Interviewer: The target is a rhodanese-like domain-containing protein: MTDVLAHDAELDAAGLNCPLPLLKAKMALNKMGSGQTLKVIATDAGSQRDIRTFARLAGHELLREEVDAGTYRYWLRKA

The starting binder is a nanobody: EVQLVESGGGLVKPGGSLRLSCAASGFTISDHLMAWFRQAPGKEREFVSAILTLGNTHYADSVKGRFTISRDNAKNSLYLQMNSLRAEDTAVYYCAAEFFEYRGYRISFEAVWGQGTLVTVSS

Co-folded model of the target and the binder:
């Protein structure tokens, strides 16, 4: 069994094109508390650049990225 | 009932300007992610611009520098100022609102769409 990072919320953004996965992640994190972790699931490859850039600019920590057959998973800890 | 009604579309020459409006009813727009999308004939609906609850704005690369999204919370309305219009901007423009839904720790969004307003950029 693969060990999965704990997360406080999960956002399914599969099937959505850039920049929607990013925008929805921003909205979700805005409703979360500092130190909580959001898991984001996306299928648009452009989400990788968007999520990485957002984490750096907003000061959130990108704890983990996974890429598996066109599915992208991101774990973001709210600053 | 939740409703979005777009207006302001029309025929304009290249280089011209238009301002689109989206009147919202049944909810407060400042509580939601508000966006403009567009769909040209034979193409998929594409993202144009968004304004988030905190006022942050985002633009598609193809419109950045020419289009400006804004909202007027007192009028509960969303706007898109379109400048330096090009033939490629010809499309039906849609206003959209994203609604948050929590189920346990899962987060989902539901979109509400207006019926659209046609913008034609032609000589």

Where do they meet?

Designer: Numbering each chain sequentially, the binder's framework, CDR1, CDR2 and part of CDR3 cover a largely helical stretch of the target, from P19 to K31. CDR3 also runs along a target strand, making backbone hydrogen bonds with its E10. All structures and binding changes here are computed, not measured. Each trial modifies the best design so far, the parent.

Interviewer: The first trial combines H32T, L33N and L52F. Is that a gain or a loss for binding?

Designer: A large predicted loss. In the parent, L33 rests against target L23 and M27, L52 against target K26 and M27, and H32 grazes M27. The variant has no reliable pose, and this trial cannot separate the three replacements.

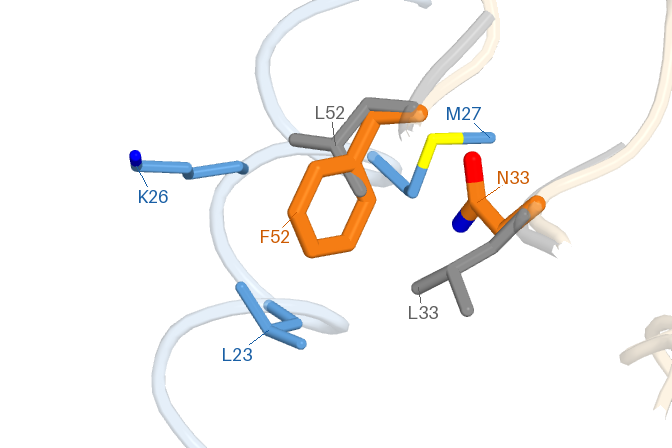
L52F and L33N laid onto the parent's pose near target L23, K26 and M27, with old side chains gray, new ones orange and target residues blue. Throughout, dashed lines are the polar contacts of just the one model drawn; the discussion ignores those that don't recur across predictions.

Interviewer: Imagine L33N alone. How would the affinity compare?

Designer: Much lower, by prediction, again without a convincing pose. Asparagine is close to leucine in size but polar, so this CDR1 position probably needs a hydrophobic side chain against target L23 and M27. L33 stays.

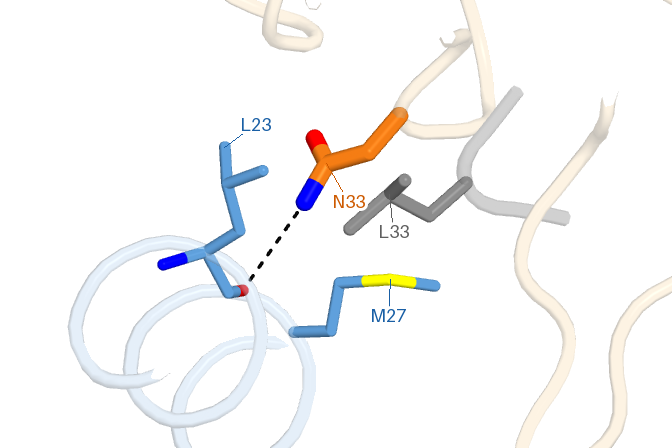
L33N beside target L23 and M27.

Interviewer: Does F100Q improve binding, or is it a liability?

Designer: It improves predicted binding and becomes the parent. In CDR3, F100 lies against target M27, A28 and K31, whereas glutamine keeps only K31. The lost contacts don't explain the gain, though a polar amide may suit the lysine's surroundings better.

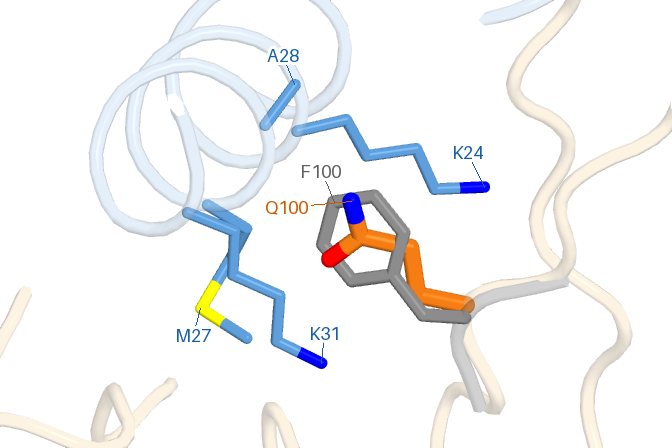
F100Q with target K24, M27, A28 and K31.

Interviewer: After N56E and H58D, how well does the nanobody bind?

Designer: Far less well, the model predicts, and its placement becomes uncertain. In the parent's CDR2, H58 contacts target L23 and K26, while N56 skims K26. Acids might seem suited to a nearby lysine, but a carboxylate beside L23 could be costly to shield from water.

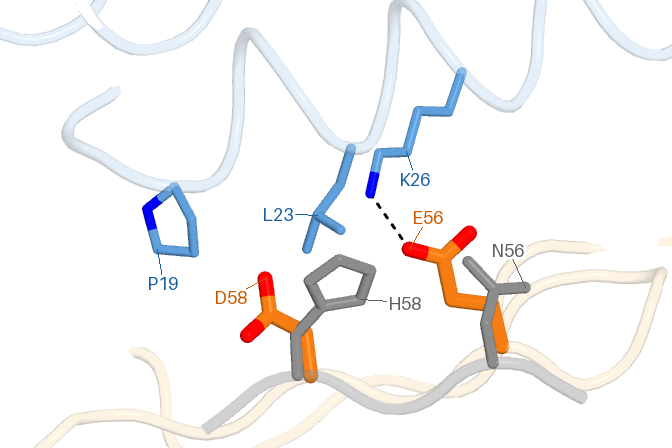
H58D and N56E near target P19, L23 and K26.

Interviewer: Is I107Y a gain or a loss?

Designer: A large computed loss, with no dependable pose. Binder I107 fits against target A9 and A28, between strand and helix, and its backbone bonds to target E10. Tyrosine may be too bulky for that space.

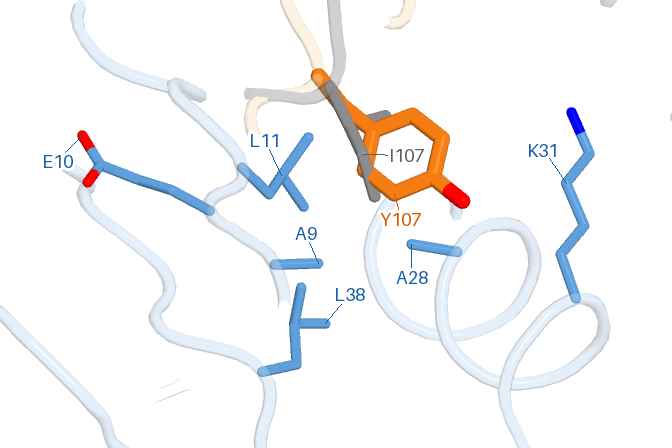
I107Y among target A9, E10, L11, A28, K31 and L38.

Interviewer: Suppose only R106L differs from the parent. How does affinity compare?

Designer: Predicted affinity is roughly unchanged, so the parent stays. This CDR3 position trades a salt bridge with target E10 for packing against it, and binder F47 gains contact with target L20. The salt bridge appears dispensable.

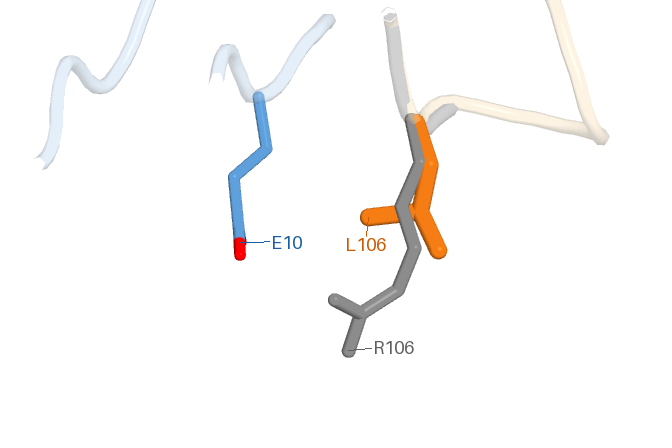
R106L beside target E10.

Interviewer: Do L52F, N56Y and R106G together help or hurt?

Designer: They are a severe predicted liability, leaving no trustworthy pose. The larger rings might crowd the area around target K26 and M27, where binder L52 sits. Glycine removes the side chain that pairs with target E10 and might loosen CDR3. Any of these could contribute.

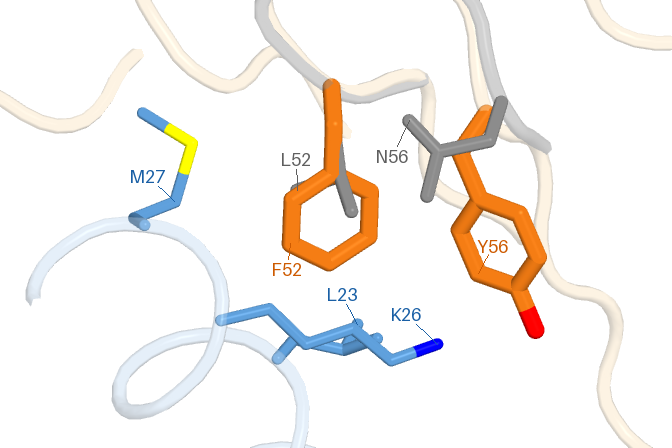
L52F and N56Y laid onto the parent's pose near target L23, K26 and M27.

Interviewer: How well does it bind after F109D?

Designer: Much less well, in the prediction. The parent's F109, in CDR3, spans target L11, K24 and M27. Aspartate puts a short, charged group where a ring covers mostly nonpolar atoms, which plausibly explains why the variant cannot be placed with confidence.

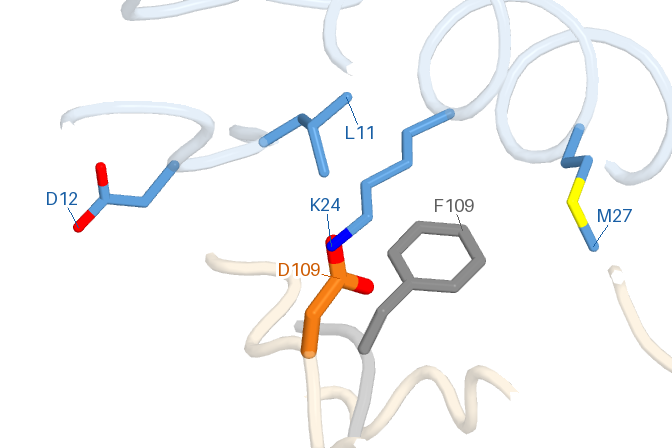
F109D with target L11, D12, K24 and M27.

Interviewer: Y105T with I107M: gain or loss?

Designer: A large modelled loss, with the pose unresolved. Binder Y105 lies along target H7, A9 and E10, and both it and I107 make backbone bonds to E10. The new side chains may disturb that pairing or the fit against target A9 and A28, but their effects aren't separated.

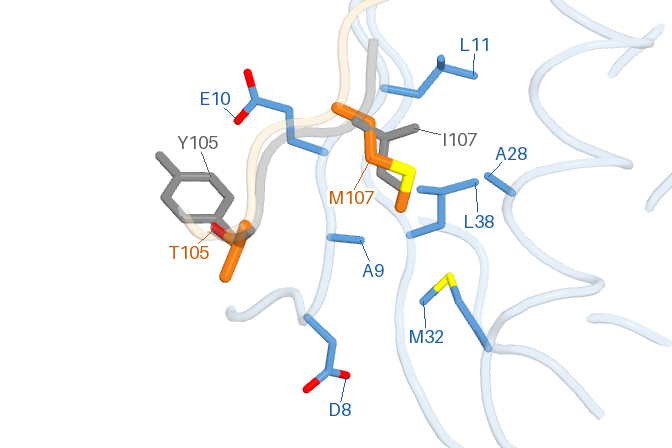
I107M and Y105T near target D8, A9, E10, L11 and A28.

Interviewer: Picture the parent with E98F and Y105N. What happens to affinity?

Designer: It is predicted to be much higher, and this becomes the parent. At CDR3 position 98, the salt bridge to target K24 disappears, but phenylalanine still contacts that lysine, perhaps favoring its hydrocarbon stem. N105 gives up tyrosine's packing and keeps the backbone bond to target E10. Binder L33 also loses contact with target L23. These contacts don't account for so large a gain, and neither replacement can take sole credit.

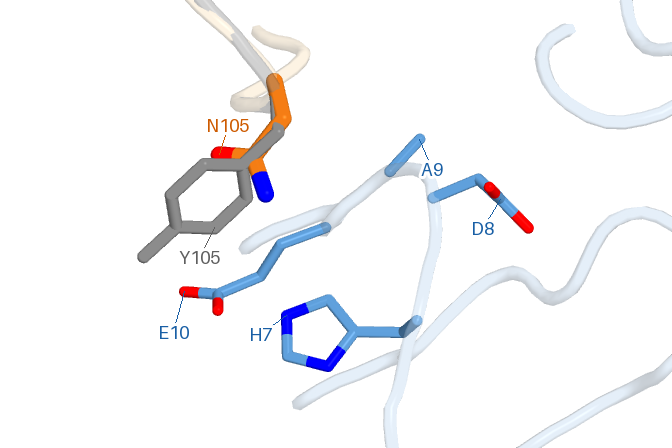
Y105N alongside target H7, D8, A9 and E10.

Interviewer: Are L52I, F98P and Y102E an improvement or a liability?

Designer: A major liability by prediction, with no clear binding arrangement. Isoleucine changes the shape facing target K26 and M27. Proline removes the ring against target K24 and constrains the backbone, while glutamate adds charge where CDR3's Y102 only brushes target K31. The proline is a plausible cause, but it isn't isolated.

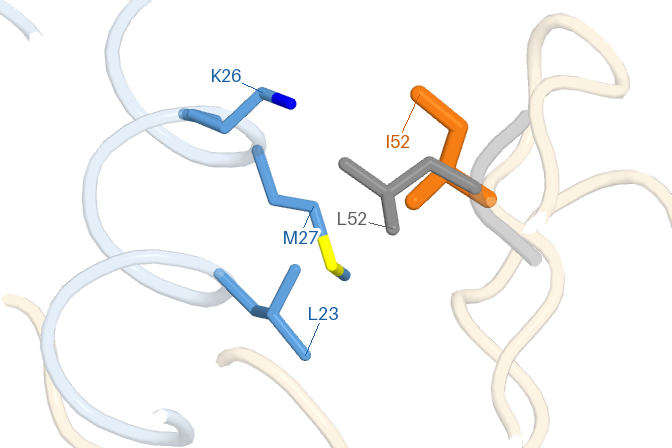
L52I with target L23, K26 and M27.

Interviewer: After N105I, how well does it bind?

Designer: About as well as before, the model suggests, so N105 stays. Isoleucine adds contact with target D8 and preserves the backbone bond to target E10. That bond may matter more here than the added packing.

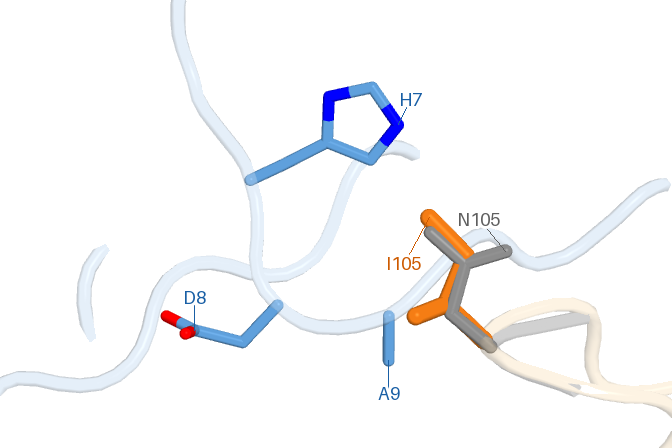
N105I beside target H7, D8 and A9.

Interviewer: Is H58A with Q100L a gain or a loss?

Designer: A large predicted loss. In this parent, H58 reaches target P19 and L23, but alanine reaches only L23. Q100 rests on target K31, whereas leucine merely grazes M27, A28 and K31. Both positions lose contact, so either or both could be responsible.

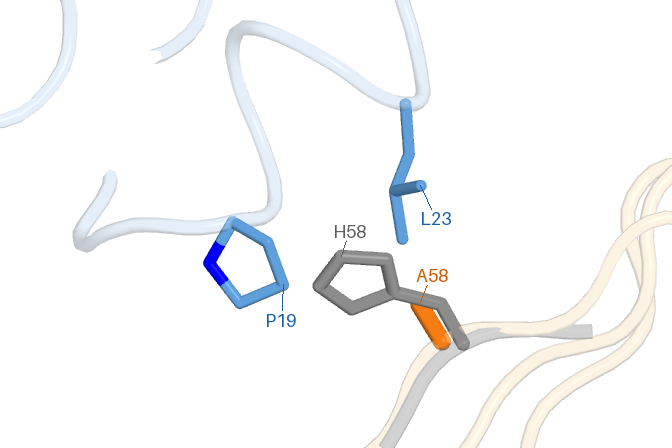
H58A near target P19 and L23.

Interviewer: Imagine A50L and H58E together. How would affinity compare?

Designer: The expected affinity is far lower, and no reliable pose emerges. A50, in CDR2, sits just within reach of target L23, so leucine may crowd it. Glutamate at 58 would bring charge toward the nonpolar target P19 and L23. Neither explanation is tested alone.

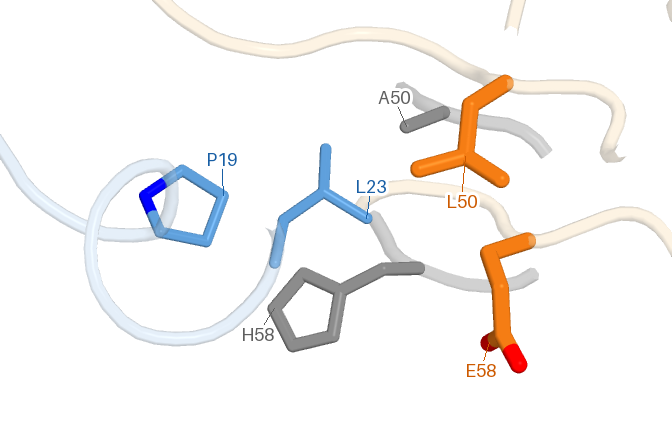
H58E and A50L with target P19 and L23.

Interviewer: Does L52M improve binding, or is it a liability?

Designer: It's a predicted liability, and L52 stays. Methionine touches the same target residues, K26 and M27, so the contacts don't explain the drop. Leucine's branched, less flexible shape may simply fit better.

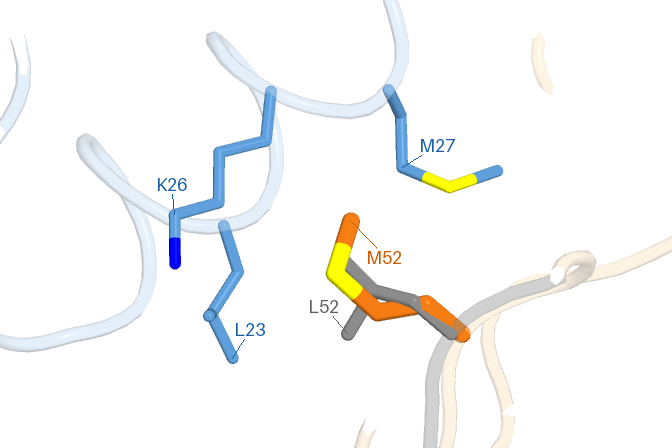
L52M beside target L23, K26 and M27.

Interviewer: How well does it bind after Y102R, N105I and R106K?

Designer: Better than before, by prediction, and all three are kept. R102 exchanges tyrosine's faint contact with target K31 for a hydrogen bond to the backbone of target D8. I105 leans on D8 and retains its backbone bond to target E10. K106 loses the salt bridge to E10, and binder I107 loses contact with target L11. Since N105I alone is neutral, the new hydrogen bond is a plausible contributor, but the gain belongs to the combination.

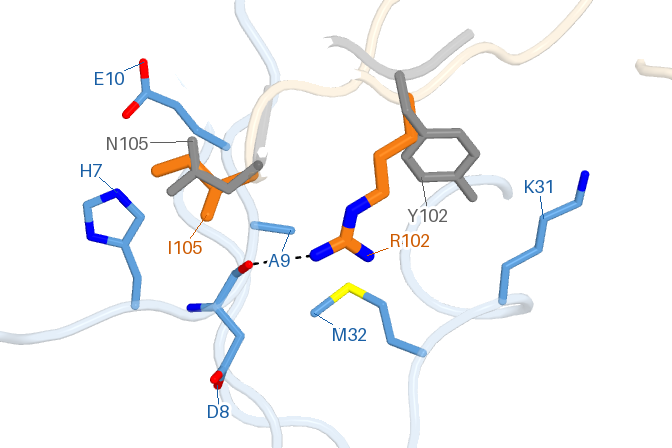
N105I and Y102R near target H7, D8, A9, E10 and K31.

Interviewer: Where does that leave the design?

Designer: That variant is the best overall, predicted to bind far better than the start, with a confidently modelled interface. It carries E98F, F100Q, Y102R, Y105I and R106K: EVQLVESGGGLVKPGGSLRLSCAASGFTISDHLMAWFRQAPGKEREFVSAILTLGNTHYADSVKGRFTISRDNAKNSLYLQMNSLRAEDTAVYYCAAFFQERRGIKISFEAVWGQGTLVTVSS

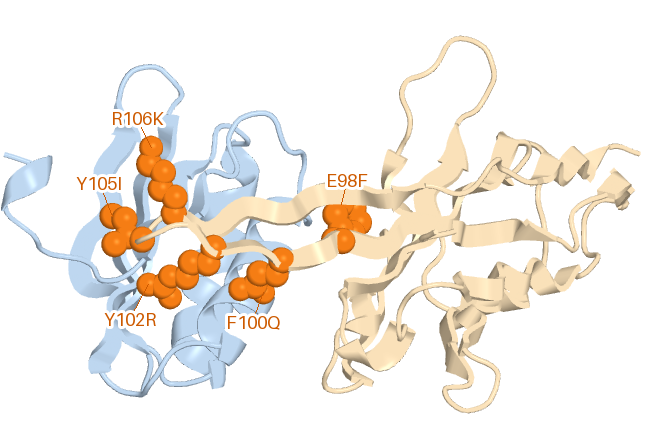
The final complex, with the target pale blue, the binder pale orange and side chains that differ from the start as orange spheres.

Interviewer: What does this target want from a binder?

Designer: The predictions favor closely fitted hydrophobic side chains over the helix: binder L33 and L52 at target M27, and F109 across target L11, K24 and M27. Framework F37 and F47 cover target P19, L20 and L23, though neither is varied. Binder H58 looks worth keeping against L23, but its replacements all come with other changes.

Along the strand, they favor backbone bonds from binder 105 and 107 to target E10, with isoleucine at 107 and more freedom at 105 and 106. Glutamine is preferred to phenylalanine at 100, beside target K31. Binder F98 against target K24 and R102 reaching target D8 are favored within combinations, and neither starting salt bridge appears essential.

The predictions argue against polar or charged replacements at 33 and 109, a bulky ring at 107, reshaping leucine 52 and, less certainly, acids at 58.